The target is a bacterial gamma carbonic anhydrase family protein.

Target sequence: MIRPFGGKTPQLGDGVFVAPSASVIGDVAIGARSTIWYGAVLRGDVESIRIGSETSIQDNTVIHVDSSGFSTVVGDRVTVGHSVVLHGCRIGDDALIGIGSIVLNGAEVGDGAMVGAGSLVTSGTKIPAGMLAIGSPARVKRALTDEEKRHVQEGVERYVRLGRRAPTHSSRARARKSSPS

Starting minibinder: GRVFTKADAEFFEEFNAELKDVNPELAEKMQRFHDRNGGIDADDILVFLALNQDMDAFELFLRVRREFLARQ

Folding the sequences together gives this model.
């Protein structure tokens, strides 16, 4: 559900998909063609949340903020995998945050960087652009290969297409359409 | 490059065998990823799982990895 908080109402760009079970609350801005998937929670109550264009926030991911200026900023064409926690951090354009990862206050994930599945990016950690970081705590391992960068971009494009085909918000099924799934 | 050890190869074979039992399509995809890269270590598998966004496979990885390391 999309709800105001403290006089701030979420702002959605053109073609944004928000799943019925997602919660988008307060001072949240989401860029064009981005997608917010089932069970995700974006709560911009004490600071802002800014999501770029063509970015996916996938199932059961939680995005929150913290006092003392810890807004959360996620760039354009970012893949935020299932069951991620982004808390008061900055994610650059074209990055991928692997499933099950946690990214804490003041952490920065550079443009085109990747966080591997199940990683903990601790407070204030800086992951350089184009680099892979993995672990709990996450450590930089190597640069991404060209093939890995290509796979990330293919995933971005796929989620944009999925968002155009996903059911729009509806509290009732007035008309049912049979289609292959 | 990367140092690819005998233990890395053994872990890959063990994990891929387990994955094949529950998700044969993803296991085949991981085998192709392995082959294109001349072998993959545990970190590379975490990249593969991040790219494919499969939570069940990730849970399986955690169990198989824990058991593998306990036998070292």
């Amino acid at each position: 559900m999309i709800r105001p908080f403290g006089g701030k109402t979420p702002q959605l760009g053109d073609g944004v998909f928000v799943a019925p079970s997602a919660s988008v609350i307060g001072d949240v801005a989401i860029g064009a063609r981005s997608t917010i998937w089932y069970g995700a929670v974006l709560r911009g109550d004490v600071e802002s949340i800014r999501i770029g264009s063509e970015t996916s926030i996938q199932d059961n991911t939680v995005i929150h903020v913290d006092s003392s200026g810890f807004s959360t900023v996620v760039g354009d064409r970012v893949t935020v995998g299932h069951s991620v926690v982004l808390h008061g951090c900055r994610i650059g354009d074209d990055a991928l945050i692997g499933i099950g990862s946690i990214v804490l206050n003041g952490a920065e994930v550079g443009d085109g960087a990747m966080v591997g599945a199940g990683s903990l990016v601790t407070s204030g950690t800086k992951i350089p652009a184009g680099m892979l970081a993995i672990g709990s705590p996450a450590r930089v391992k190597r640069a991404l290969t060209d093939e890995e960068k290509r796979h990330v971009q293919e995933g971005v494009e796929r989620y944009v297409r999925l968002g155009r085909r996903a059911p729009t918000h509806s509290s009732r099924a007035r008309a049912r359409k049979s289609s292959p799934s | 490059g990367r140092v690819f050890t005998k233990a890395d190869a053994e872990f890959f074979e063990e994990f891929n065998a387990e994955l094949k039992d529950v998700n044969p399509e993803l296991a085949e995809k991981m085998q192709r990823f392995h082959d294109r890269n001349g072998g993959i270590d545990a970190d590379d598998i975490l990249v593969f799982l991040a790219l494919n966004q499969d939570m069940d496979a990730f849970e399986l990885f955690l169990r198989v990895r824990r058991e593998f390391l306990a036998r070292q």

All structures and binding outcomes described here are computed predictions, and none has been measured.

## Round 1: L51R

L51R is predicted to weaken binding greatly. Binder Leu51, in helix 3, rests against target Met114 and His151, whereas the arginine variant cannot be placed reliably on the target. A long, charged side chain probably suits this partly nonpolar site poorly. The starting design remains the incumbent, the best so far.

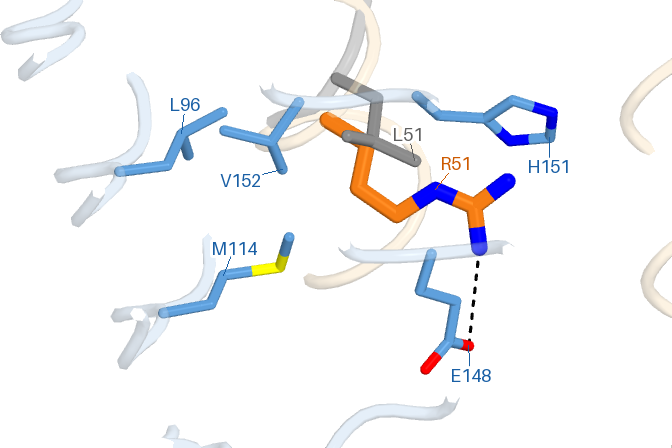
L51R near target Met114 and His151, with the old side chain gray, the new one orange and target residues blue. Each close-up shows one of several predicted models, with close polar atoms joined by dashes; the text counts only contacts that most of the models share.

## Round 2: R36F+L51F

For R36F+L51F, predicted affinity declines, and both mutations are dropped. Binder Arg36 forms a salt bridge with target Glu147, while Phe36 makes no lasting contact. Phe51 keeps leucine's partners and adds target Glu148. The rigid ring may fit less well than leucine, but this round cannot separate the two effects.

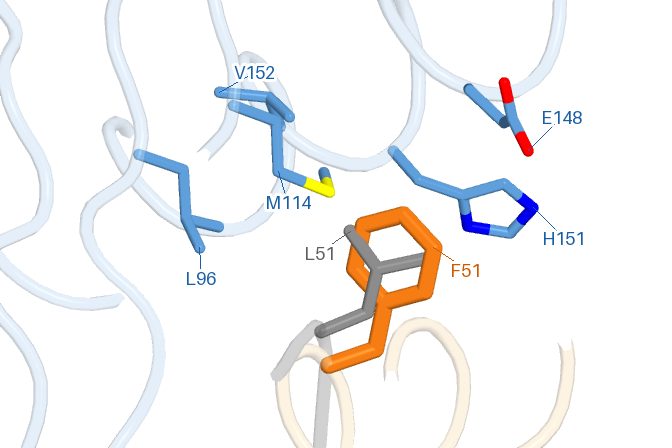
L51F beside target Met114, Glu148 and His151.

## Round 3: F33L

Judged against the incumbent, the F33L variant's modelled hold is neither firmer nor looser. Binder Phe33, in helix 2, only grazes target Glu148, and leucine has no stable partner there. Elsewhere, binder Leu51 gains contact with target Val152, while binder Asp44 comes near the similarly charged Glu148. Position 33 appears peripheral, and phenylalanine stays.

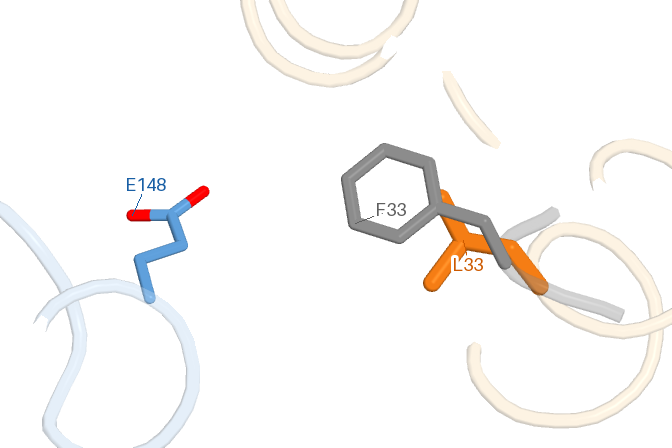
F33L beside target Glu148.

## Round 4: L51V

L51V is predicted to perform worse than the incumbent and is set aside. Where leucine sits firmly against target Met114 and His151, valine only brushes them and Leu96. Valine is also nonpolar but is a carbon shorter, which suggests that this site requires reach as well as hydrophobicity.

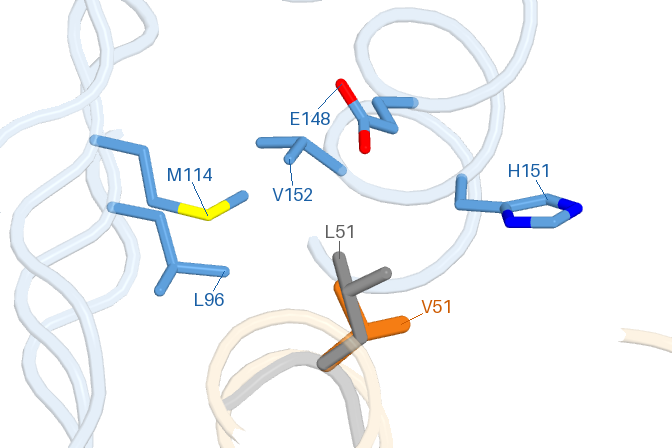
L51V beside target Leu96, Met114 and His151.

## Round 5: R2D+R36N

The computed binding of R2D+R36N parallels that of the incumbent. R2D removes a positive charge in a binder loop from the vicinity of target Arg142, and R36N gives up the salt bridge to target Glu147. Neither new residue engages the target steadily. Either both interactions matter little, or the relieved repulsion offsets the lost attraction. Neither mutation is kept.

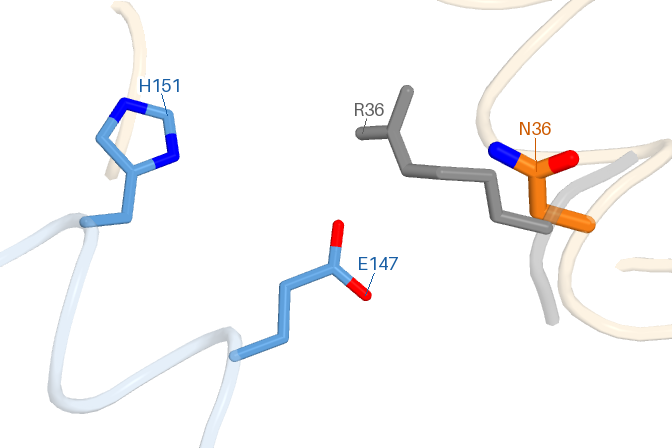
R36N beside target Glu147 and His151.

## Round 6: R36Y

In the predictions, R36Y behaves as a binder equivalent to the incumbent, which stays. Tyrosine lies against target Glu147, replacing arginine's ion pair with simple packing. This salt bridge from helix 2 therefore seems dispensable, as is common where water competes for the charges.

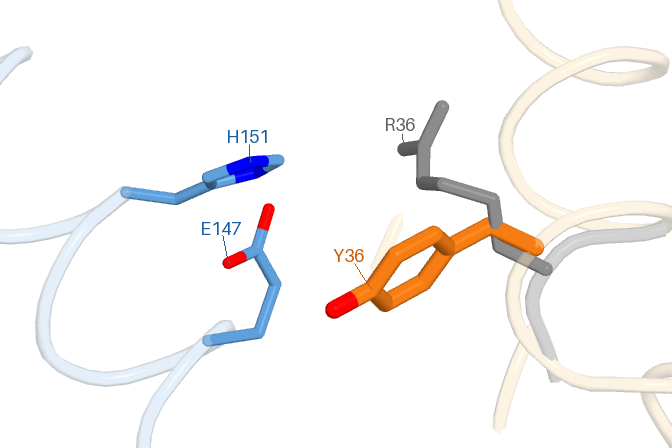
R36Y beside target Glu147 and His151.

## Round 7: D43Y

The expected effect of D43Y is to weaken binding, and it is not adopted. Binder Asp43, in helix 3, touches target Ile134 and pairs its charge with Lys141. Tyrosine contacts both but cannot form the salt bridge.

Other binder residues shift too. Asp44 loses its bridge to target Arg142, Val47 leaves target Met114, Gln53 moves its hydrogen bond from target Gln58 to the Ile99 backbone, and Leu51 gains a backbone hydrogen bond to target His151. The lost charge pairing is a plausible cause of the decline.

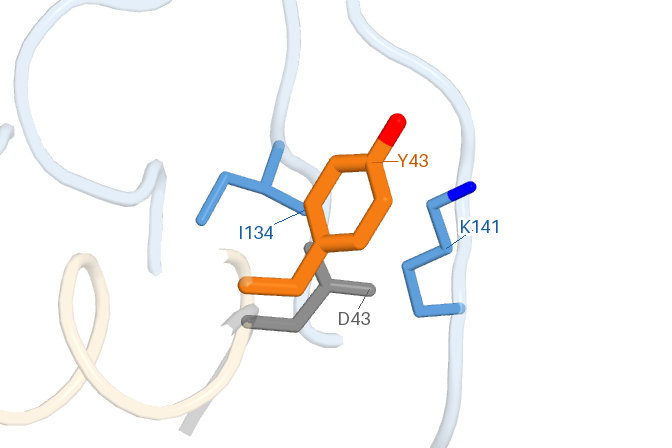
D43Y beside target Ile134 and Lys141.

## Round 8: L46F

With L46F, computed affinity falls, so leucine is retained. Binder Leu46 nestles against target Ala117 and Ile134, and its backbone hydrogen-bonds to that of Ala117. The variant has no dependable bound position. Where the main chains approach so closely, there is probably little room for an aromatic ring.

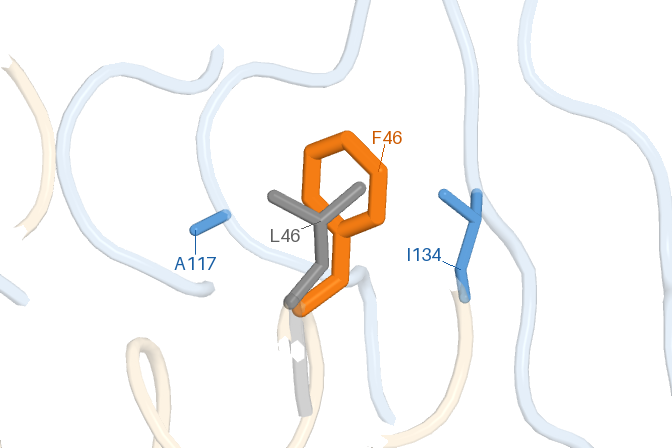
L46F beside target Ala117 and Ile134.

## Round 9: L51E+Q53H

The predicted hold of L51E+Q53H is far looser than the incumbent's, and the pair is discarded. In the incumbent, Leu51 meets target Met114 and His151, while the loop residue Gln53 hydrogen-bonds to target Gln58 and leans on Ile99. The variant's placement is too uncertain to assign contacts. As with arginine, a charge at position 51 is a likely cause, though His53 may contribute.

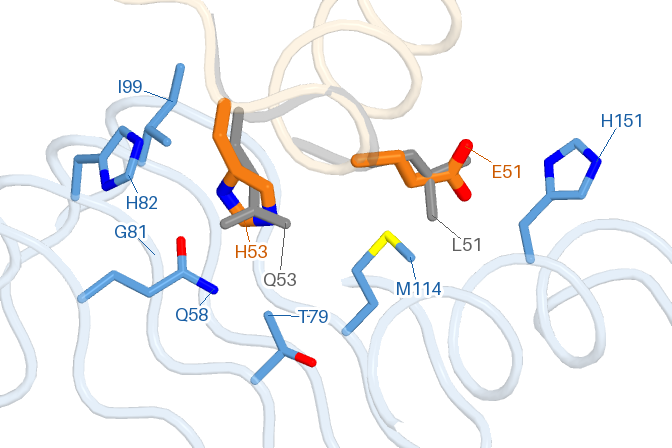
L51E+Q53H laid onto the earlier design's pose, near target Gln58, Ile99, Met114 and His151.

## Round 10: F48L+Q53P

F48L+Q53P is computed to perform better against the target and becomes the incumbent. Binder position 48 makes no sustained target contact with either side chain. Pro53 gives up glutamine's hydrogen bond and only skims target Gln58, His82 and Ile99, so the contacts do not explain the gain. Proline may stiffen the loop between helices 3 and 4, or Leu48 may improve internal packing, but neither mutation is tested alone.

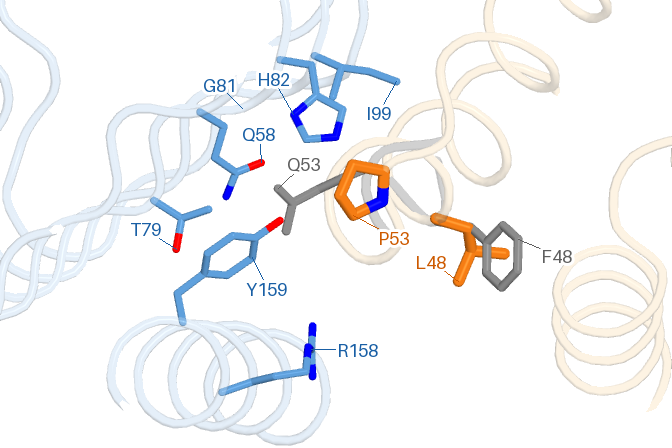
F48L+Q53P with nearby target residues, including Gln58, His82 and Ile99.

## Round 11: A42E

In predicted binding, A42E outperforms the incumbent, and it is carried forward with F48L+Q53P. Neither alanine nor glutamate at this helix 3 position holds a target contact. Elsewhere, binder Pro53 settles onto target His82, binder Phe58 reaches target Gly100, and binder Arg2 is no longer close to target Arg142. The benefit may be indirect, arising from a small change in how the binder sits.

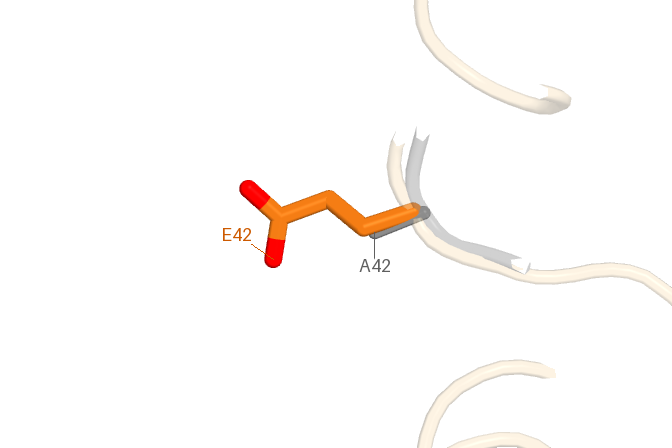
A42E, with no target residue close enough to draw.

## Round 12: L51F+M55I

L51F+M55I is modelled as a poorer binder than the incumbent and is not kept. Phe51 adds target Leu96 and Glu148 to leucine's current partners, Met114, His151 and Val152. In helix 4, Ile55 retains methionine's contact with target Ile99 but loses Ser83. Either mutation could be responsible, although both variants containing Phe51 show that touching more residues need not improve a design.

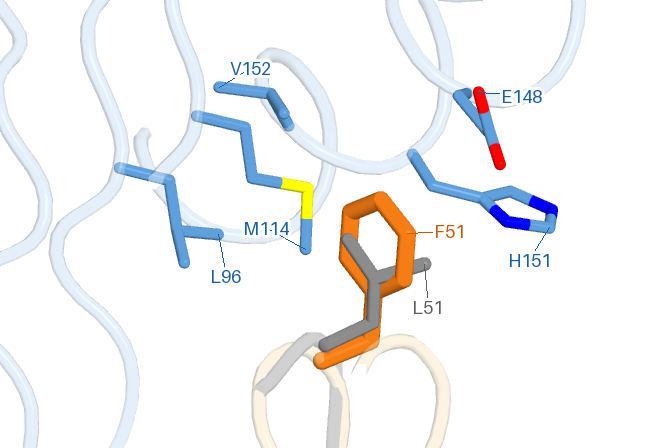
L51F among target Leu96, Met114, Glu148, His151 and Val152.

## Round 13: D43Y

On the present incumbent, D43Y is predicted to weaken binding severely, and aspartate stays. Tyrosine again lies against target Ile134 and Lys141 without aspartate's salt bridge, and binder Met55 loses target Ser83. The secondary changes differ from those in round 7, so the shared loss of the Lys141 ion pair is the simplest explanation, though added bulk may also matter.

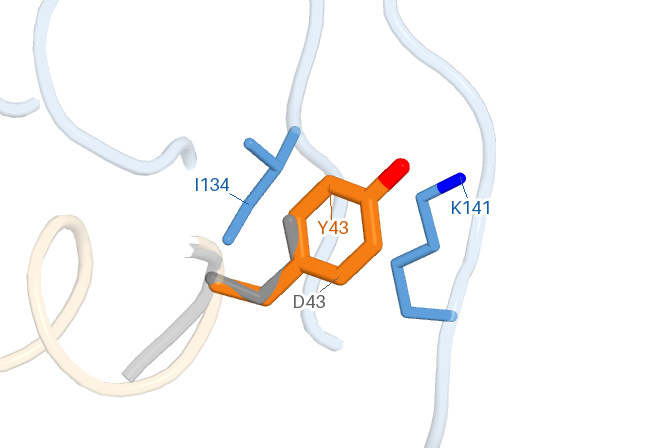
D43Y next to target Ile134 and Lys141.

## Round 14: V47E

For V47E, expected affinity drops steeply, and the mutation is rejected. Binder Val47, in helix 3, covers target Met114 and Leu132. Glutamate keeps Leu132 and forms a salt bridge with target Arg142, but loses Met114 and lies near the negative Glu148. Binder Leu51 gains a backbone hydrogen bond to target His151, while binder Pro53 slips off target His82. Repulsion and the cost of stripping water from a carboxylate probably outweigh the new polar bonds.

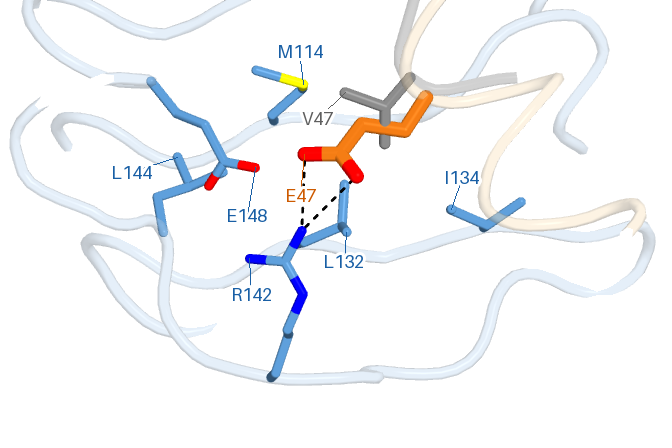
V47E near target Met114, Leu132, Arg142 and Glu148.

## Round 15: E59R

Judged against the incumbent, the E59R variant's predicted hold is firmer, and the mutation is kept. Neither residue at this helix 4 position contacts the target consistently, leaving the gain unexplained. The charge reversal might alter long-range electrostatics or the stability of the helix.

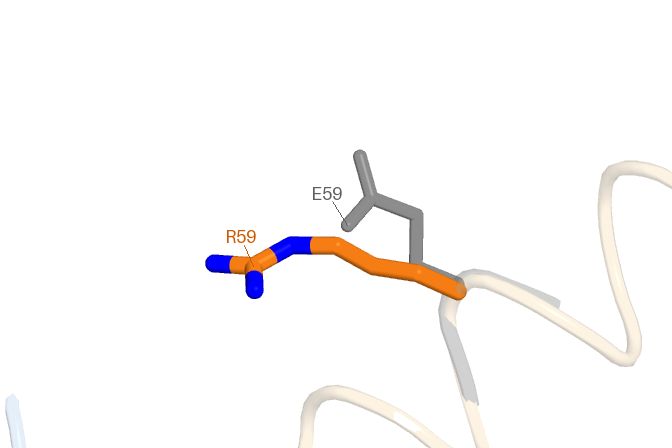
E59R, with no target residue near enough to show.

## What the predictions favor

The best design carries A42E+F48L+Q53P+E59R. It is predicted to bind far better than the starting design, with a confidently modelled interface.

Final sequence: GRVFTKADAEFFEEFNAELKDVNPELAEKMQRFHDRNGGIDEDDILVLLALNPDMDAFRLFLRVRREFLARQ

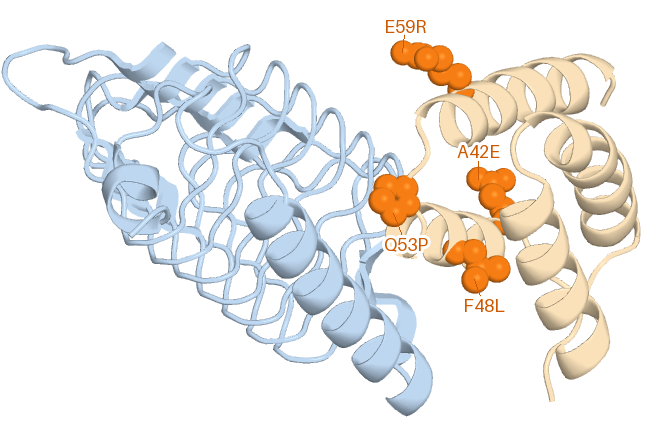
The whole final complex, with the target pale blue, the binder pale orange and side chains that differ from the start as orange spheres.

Binder helices 3 and 4 carry the modelled interface. In helix 3, the predictions favor aspartate at 43 opposite target Lys141, followed by aliphatic residues of matched size: leucine at 46 against target Ala117 and Ile134, valine at 47 against Met114 and Leu132, and leucine at 51 against Met114 and His151. Binder Ala50, never varied, lies on target Gly116.

In the loop, binder Pro53 meets target His82. In helix 4, Met55 covers target Ser83 and Ile99, and Phe58, also never varied, spans target Ile99, Gly100, Ala117 and Gly118.

The predictions disfavor charge at binder positions 47 and 51, a shorter side chain at 51, and aromatic rings at 43, 46 and probably 51. Positions 2, 33 and 36 appear tolerant. The favored route is to preserve the nonpolar core and the Lys141 salt bridge while adjusting the binder around them, here with Glu42, Arg59, and Leu48 together with Pro53.